Researcher: The target is a putative nuclease, possibly just one domain of it: MATTPEGRVKNRLKAMLKKLNVWYYMPQAGPFGRAGIPDLILIVEGRFVGVECKADRRKKPTPLQVTAMQQIEDAGGKCFVVCDYDTQDELERWITDASDTEGSRFST

The starting binder is a nanobody, numbered sequentially along its chain: QVQLVESGGALVQPGGSLRLSCAASGFTVSDLAMRWYRQAPGKEREWVAGMRLLGNSISYEDSVKGRFTISRDDARNTVYLQMNSLKPEDTAVYYCNVYIGRKYWGQGTQVTVSS

Backbone model:
Amino acid sequence: MATTPEGRVKNRLKAMLKKLNVWYYMPQAGPFGRAGIPDLILIVEGRFVGVECKADRRKKPTPLQVTAMQQIEDAGGKCFVVCDYDTQDELERWITDASDTEGSRFST
Amino acid sequence: QVQLVESGGALVQPGGSLRLSCAASGFTVSDLAMRWYRQAPGKEREWVAGMRLLGNSISYEDSVKGRFTISRDDARNTVYLQMNSLKPEDTAVYYCNVYIGRKYWGQGTQVTVSS
Repeated sequence: MATTPEGRVKNRLKAMLKKLNVWYYMPQAGPFGRAGIPDLILIVEGRFVGVECKADRRKKPTPLQVTAMQQIEDAGGKCFVVCDYDTQDELERWITDASDTEGSRFST
Repeated sequence: QVQLVESGGALVQPGGSLRLSCAASGFTVSDLAMRWYRQAPGKEREWVAGMRLLGNSISYEDSVKGRFTISRDDARNTVYLQMNSLKPEDTAVYYCNVYIGRKYWGQGTQVTVSS
């Protein structure tokens, strides 16, 4: 089976996240799930990060996805839309940037 | 266990050069994006130079472009920062860094540029 354009974007993103050893989870649609939840959920230095994947720059998040991403950001999370090498590079730089405190750790 | 050890910091006159080293253990430097940061007294730590996993590209903070060069020696598992045309504003503690599930830092090496 051929991988779709969006599936190729997801696979390239997952390869990067595995190399960085970033914890991530891909939610599945279900009767108890929230509408518009991003394709991937990451934890980066204790911060909830939502990532929506699209096949290219012309594909926009749905209204439900926009609402969910806004709710995540309002709650202190961070969201990204990844559709190409440039948008994936933006995420990589954000994950690895030292702008957050160096002493931040989960637990203890 | 991940460990990073910086060395090569010194007192140098403006216009001089230094090469910093970051010896890594617990992971292979060629597999990950290694980065250099610096922290001047009273300031936040700032990114200086690094590699990106996507495309294996190298980038630099604007004020060091053309003066600093990041490189690595895979056989020694070591990353370098060659610093040329040093200016007083380059005075800082320099750190190398890697992200493997979280940020790991070395203890830093002091660079002082003073006439």

Modeller: Every structure and binding outcome here is a computed prediction, not a laboratory measurement.

Researcher: Does changing the binder's leucine 53 to phenylalanine and asparagine 97 to arginine strengthen binding?

Modeller: No, predicted binding gets weaker, so the starting design remains our template. Leu53, in CDR2, rests against the target's Lys19, Leu20 and Glu92, while Asn97, in CDR3, only grazes target Thr96. Both replacements are bulkier and might crowd the interface, but the variant has no reliable pose to show that.

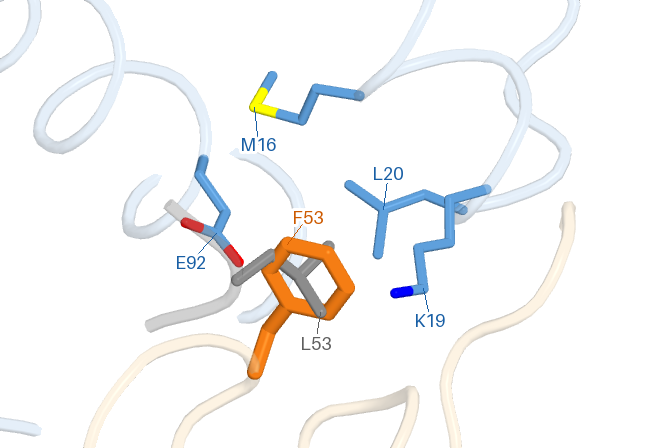
Leucine 53 to phenylalanine near target Lys19, Leu20 and Glu92, with the old side chain gray, the new one orange and target residues blue. Each close-up shows one of several predicted models, with close polar atoms joined by dashes; the discussion ignores those that don't recur across predictions.

Researcher: How would the binder fare with tyrosine 99 to leucine and isoleucine 100 to arginine?

Modeller: Likely far worse, with no dependable pose. In CDR3, Tyr99 lies against the target's Glu45, Ile95 and Thr96, and Ile100 brushes its Leu20 and Asn21. Losing the broad ring or adding a long, charged side chain could each be responsible.

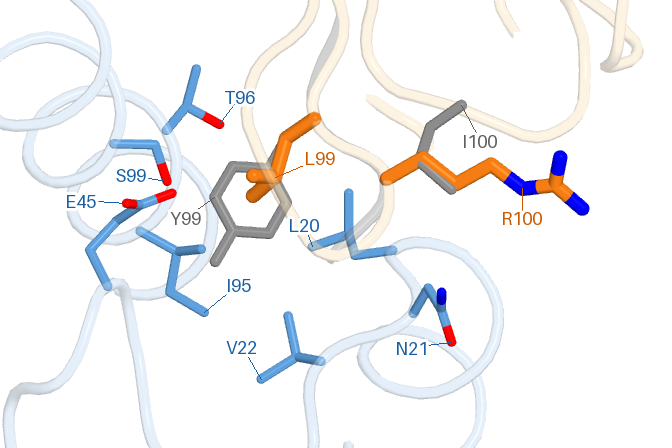
Tyrosine 99 to leucine and isoleucine 100 to arginine near target Leu20, Asn21, Glu45, Ile95 and Thr96.

Researcher: Tell me plainly whether leucine 32 to alanine helps or harms.

Modeller: Neither, by the prediction, so the template stays. This CDR1 leucine hardly reaches target Lys19, and alanine makes no lasting contact, so there seems little to lose. Elsewhere, the binder's Arg35 gains a hydrogen bond to target Thr96.

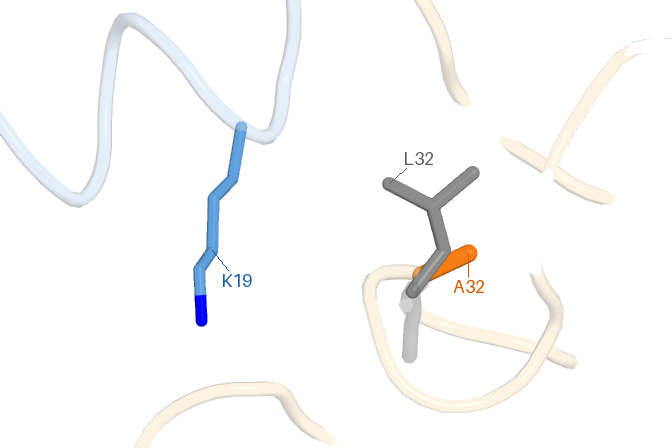
Leucine 32 to alanine near target Lys19.

Researcher: Would lysine 103 to histidine hurt the binder's grip?

Modeller: No, predicted binding holds steady, and the template is unchanged. In CDR3, Lys103 hydrogen-bonds through its backbone to target Glu45. Histidine also bonds to Glu45 and lays its ring against target Thr96 and Ala98. Those extra contacts bring no net gain, perhaps because the binder's Leu54 leaves target Asp89 and its Glu44 approaches the similarly negative target Asp100.

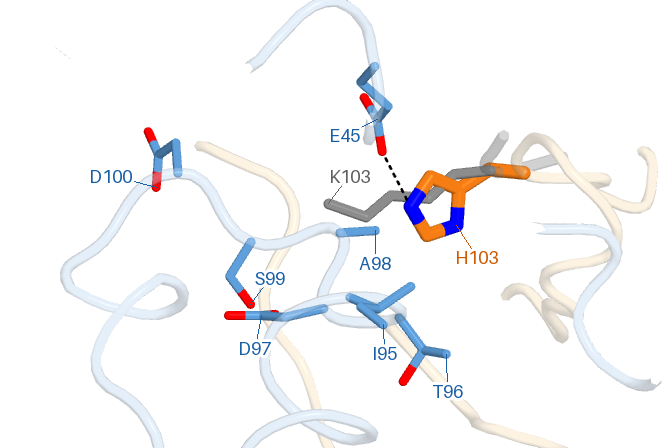
Lysine 103 to histidine near target Glu45, Thr96 and Ala98.

Researcher: Do arginine 52 to tyrosine and leucine 54 to serine strengthen binding?

Modeller: No, predicted binding stays about the same, and neither is kept. In CDR2, Arg52 forms a salt bridge with target Asp89 but sits close to the positive target Arg93. Tyrosine gives up both, leaning on Glu92 and Arg93 and hydrogen-bonding to the latter. Leu54 touches the target's Tyr85, Gln88 and Asp89, with a backbone bond to Glu92. Serine retains only the Tyr85 packing and hydrogen-bonds to Asp89. The gains and losses may cancel.

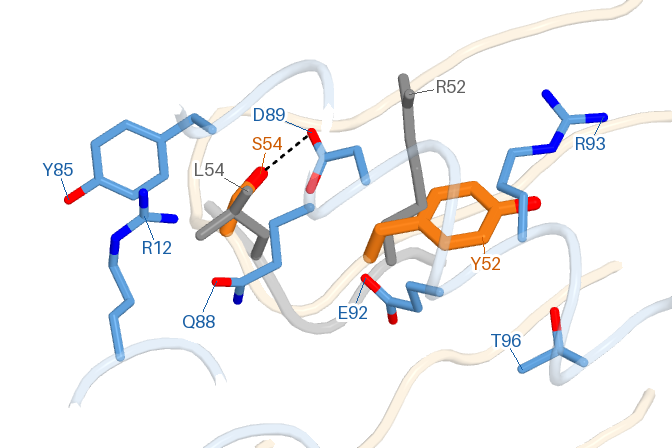
Arginine 52 to tyrosine and leucine 54 to serine near target Tyr85, Asp89, Glu92 and Arg93.

Researcher: How would glycine 101 to glutamine compare with the template?

Modeller: Likely far worse. Gly101, in CDR3, makes a backbone-to-backbone hydrogen bond with target Leu20, and the variant finds no convincing pose. That close approach may leave no room for a side chain, or need a backbone shape that glycine adopts most easily.

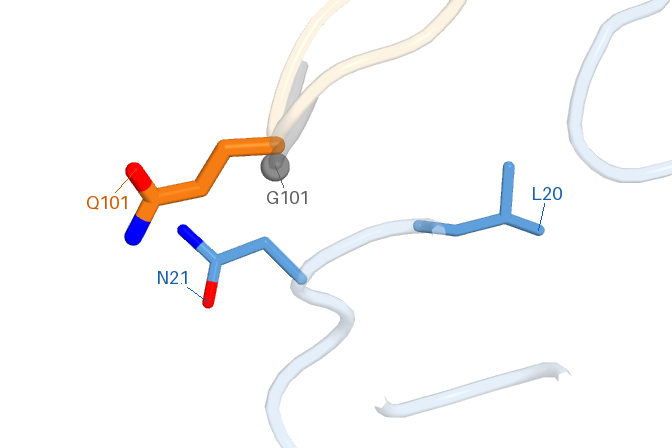
Glycine 101 to glutamine near target Leu20 and Asn21.

Researcher: Does arginine 52 to phenylalanine, with lysine 103 to histidine, help or harm?

Modeller: It helps greatly in the prediction, and this pair becomes the template. Phe52 lies against target Arg93, giving up the Asp89 salt bridge and removing the neighbouring like charge. His103 again contacts the target's Glu45, Thr96 and Ala98. The binder's Asp31 and Leu32 engage target Lys19, while its Leu53 slips off Lys19 and Leu20.

Histidine alone changes little, so phenylalanine makes the difference in this background. An uncharged ring plausibly suits Arg93 better than another arginine does. That cannot be the whole explanation, since tyrosine, paired with Ser54, brings no gain.

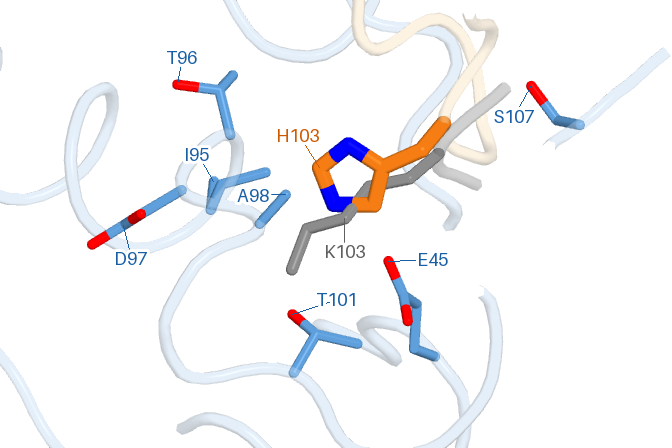
Lysine 103 to histidine near target Glu45, Thr96 and Ala98.

Researcher: Would leucine 32 to glutamine and leucine 54 to serine weaken the grip?

Modeller: No, they are predicted to improve it, and both join the template. Leu32 now rests on the target's Lys19 and Leu20, and glutamine swaps that for a hydrogen bond to the Lys19 backbone. Leu54 touches target Tyr85 and Asp89, whereas serine sits against Tyr85 and Gln88 and hydrogen-bonds to Asp89.

The binder's Asp31 loses its salt bridge, but its Arg35 gains one with target Glu92, and framework residues Tyr37 and Trp47 reach target Thr96 and Arg93. Both new side chains seem to have suitable polar partners, though neither can take the credit alone.

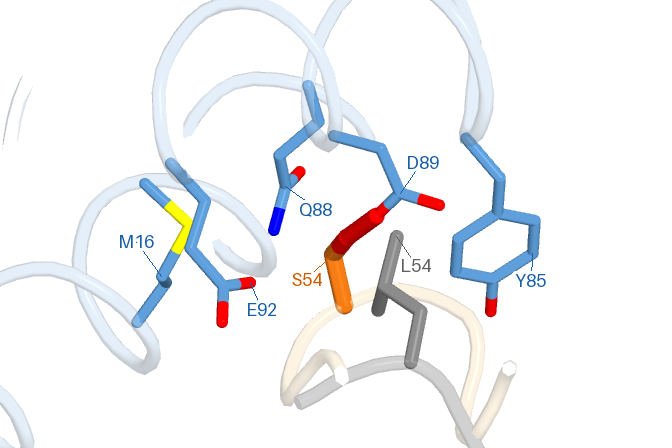
Leucine 54 to serine near target Tyr85, Gln88 and Asp89.

Researcher: Does glycine 55 to proline strengthen binding?

Modeller: Yes, predicted binding strengthens, and proline enters the template. This CDR2 glycine has no persistent target contact, while the proline ring settles against target Tyr85. Proline often pairs well with aromatic rings, and it may also stiffen the loop in a useful shape.

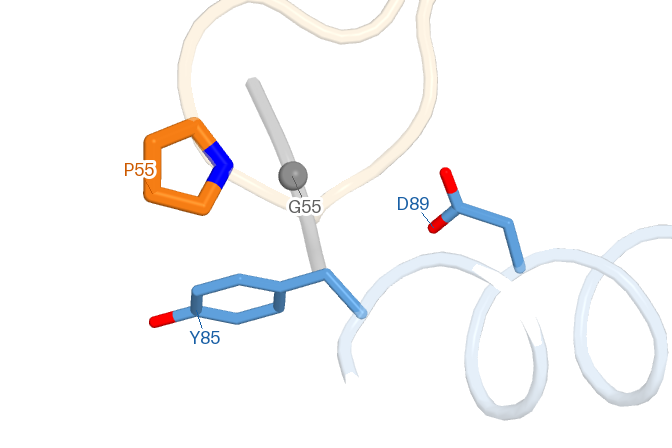
Glycine 55 to proline near target Tyr85 and Asp89.

Researcher: How would the binder fare with aspartate 31 to tryptophan and serine 54 to glycine?

Modeller: Likely far worse than the template, without a trustworthy pose. Asp31, in CDR1, now only skims target Lys19, and tryptophan adds considerable bulk there. Glycine removes the serine hydroxyl that can bond to target Asp89, and may loosen CDR2. Either could explain the loss.

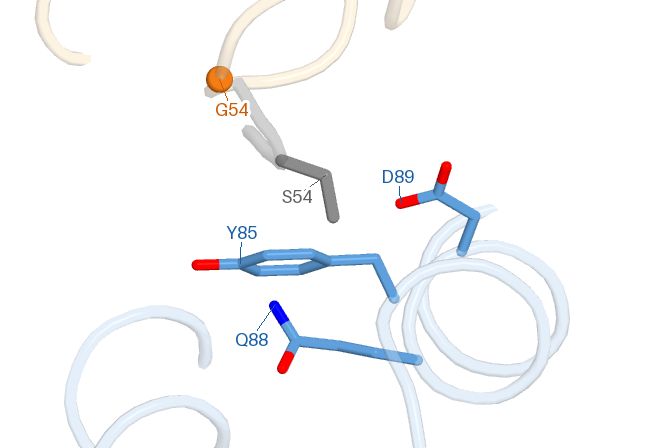
Serine 54 to glycine, laid onto the earlier design's pose, near target Tyr85, Gln88 and Asp89.

Researcher: Plainly, do phenylalanine 52 to isoleucine and glycine 101 to leucine help or harm?

Modeller: They are predicted to do great harm, and no clear pose emerges. In the template, Phe52 spans the target's Asp89, Glu92 and Arg93, which a smaller, branched side chain may not manage. But glutamine at 101 is very damaging by itself, so losing that glycine beside target Leu20 might be enough.

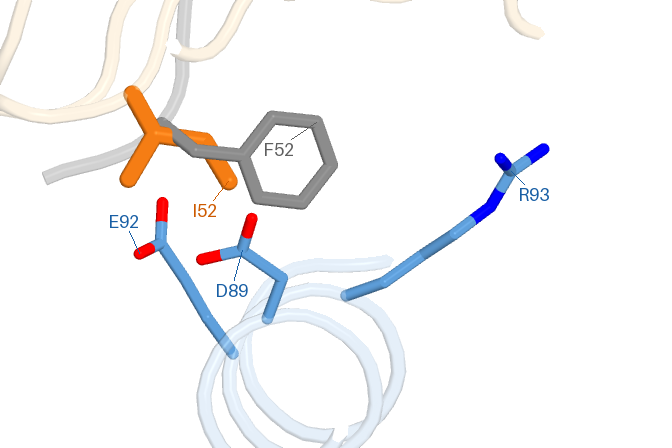
Phenylalanine 52 to isoleucine, laid onto the earlier design's pose, near target Asp89, Glu92 and Arg93.

Researcher: Would phenylalanine 52 to serine and leucine 53 to isoleucine hurt the grip?

Modeller: Yes, predicted binding weakens sharply. Ser52 scarcely reaches target Asp89 and Glu92 and loses Arg93. Ile53 keeps leucine's contacts with target Lys19, Leu20 and Glu92, but not the one with Met16, and the binder's Pro55 comes off target Tyr85. CDR2 appears less well seated, although the two substitutions cannot be separated.

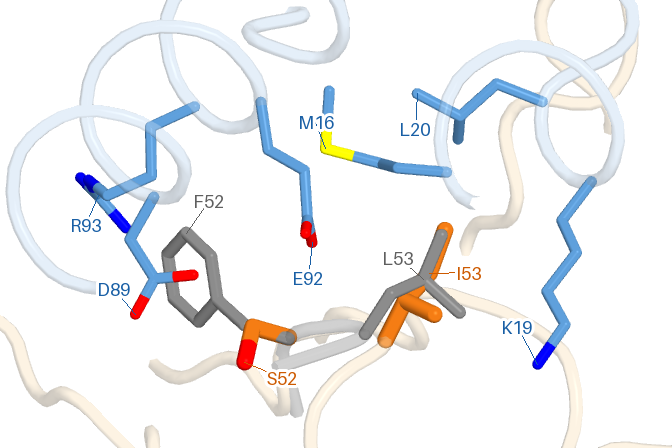
Phenylalanine 52 to serine and leucine 53 to isoleucine near target Met16, Leu20, Asp89, Glu92 and Arg93.

Researcher: Does serine 54 to valine strengthen binding?

Modeller: No, predicted binding gets much weaker. Valine touches the target's Tyr85, Gln88 and Asp89, but cannot supply serine's hydrogen bond to Asp89. The binder's Phe52 and Ser57 also lose their contacts with that aspartate. Leucine is workable here in earlier templates, so nonpolar character alone is an incomplete explanation. Valine's branching next to the backbone may also disturb the loop beside Pro55.

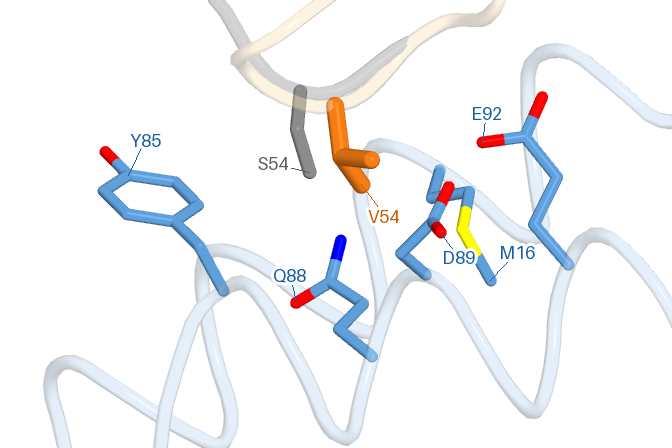
Serine 54 to valine near target Tyr85, Gln88 and Asp89.

Researcher: How would arginine 35 to histidine and leucine 53 to histidine fare?

Modeller: Likely on par with the template, which stays. Arg35, in CDR1, has a salt bridge to target Glu92 and a hydrogen bond to Thr96, whereas histidine only brushes Thr96. His53 preserves leucine's contacts with target Met16, Lys19, Leu20 and Glu92, and adds a hydrogen bond to Glu92. That new bond may offset what position 35 loses.

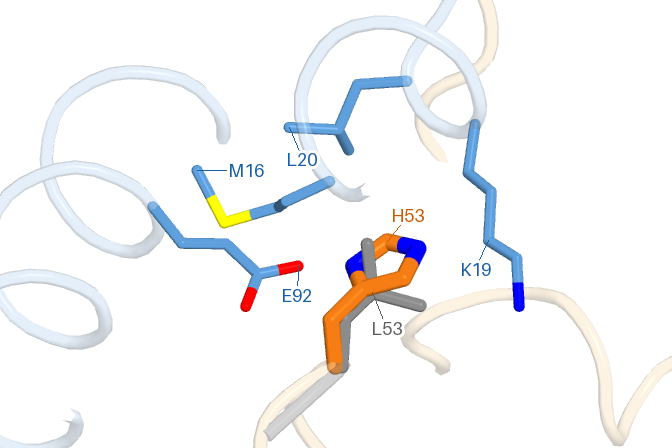
Leucine 53 to histidine near target Met16, Lys19, Leu20 and Glu92.

Researcher: Tell me whether phenylalanine 52 to glutamine helps or harms.

Modeller: It harms predicted binding severely and leaves the pose uncertain. As a lone substitution, it shows how much this template depends on Phe52. A flexible, polar side chain probably cannot replace the flat surface that the ring presents to the target's Asp89, Glu92 and Arg93.

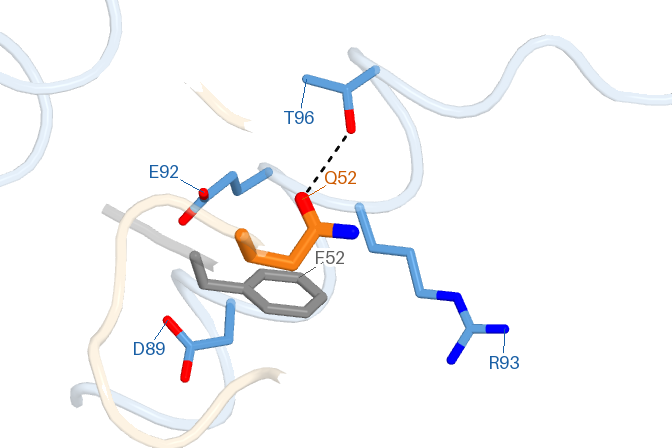
Phenylalanine 52 to glutamine near target Asp89, Glu92 and Arg93.

Researcher: Would arginine 35 to asparagine and isoleucine 100 to valine hurt the grip?

Modeller: Yes, they are expected to weaken it. Asn35 loses arginine's bonds to target Glu92 and Thr96, while Val100, like isoleucine, just skims target Lys19, Leu20 and Asn21. The binder's Trp47, Phe52 and Ser54 also shed contacts. Unlike the His35 variant, this one gains no replacement bond to Glu92, which may matter, though valine could contribute too.

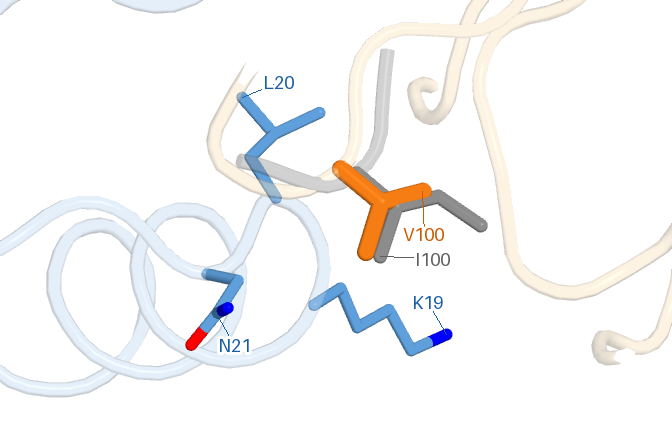
Isoleucine 100 to valine near target Lys19, Leu20 and Asn21.

Researcher: Do phenylalanine 52 to methionine and glycine 101 to phenylalanine strengthen binding?

Modeller: No, predicted binding gets far weaker, with no credible pose. Methionine is nonpolar but offers no flat ring to target Arg93, and phenylalanine adds bulk where the binder's backbone meets target Leu20. Both positions are sensitive to single substitutions, so either could be the cause.

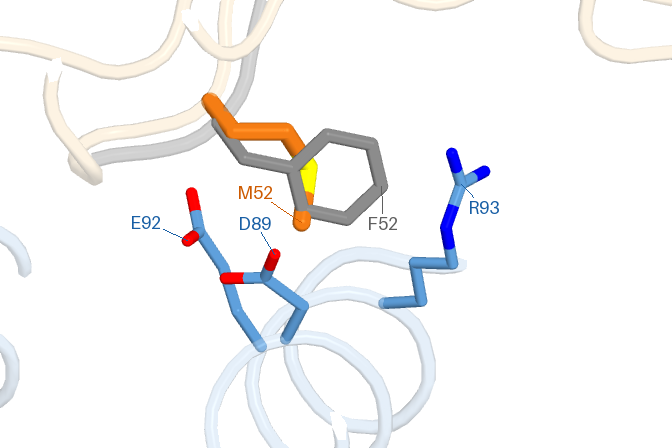
Phenylalanine 52 to methionine near target Asp89, Glu92 and Arg93.

Researcher: Which design comes out best overall?

Modeller: The template from the proline step, carrying Gln32, Phe52, Ser54, Pro55 and His103. It has a confidently modelled interface and is predicted to bind far better than the starting design.

Its sequence is: QVQLVESGGALVQPGGSLRLSCAASGFTVSDQAMRWYRQAPGKEREWVAGMFLSPNSISYEDSVKGRFTISRDDARNTVYLQMNSLKPEDTAVYYCNVYIGRHYWGQGTQVTVSS

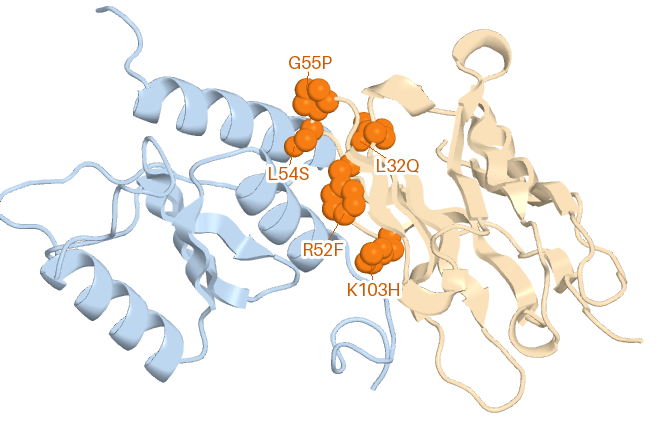
The whole final complex, with the target pale blue, the binder pale orange and side chains that differ from the start as orange spheres.

Researcher: What does this target want from a binder?

Modeller: The predictions favor a CDR2 fitted closely to the target helix running from Tyr85 to Thr96. That means phenylalanine at binder position 52 against Arg93, a small hydrogen-bonding serine at 54 for Asp89, and proline at 55 against Tyr85. Position 53 reaches across to target Met16, Lys19 and Leu20, where leucine fits and histidine is tolerated alongside His35.

They also favor keeping a polar partner for target Glu92, such as the binder's Arg35. In CDR3, they support Gly101 for the backbone bond to target Leu20 and, less certainly, Tyr99 against Ile95 and Thr96. Binder positions 32 and 103 look more forgiving.

They argue against giving up the ring at 52, placing valine at 54, or adding a side chain at 101, where every replacement tried comes with a large predicted loss.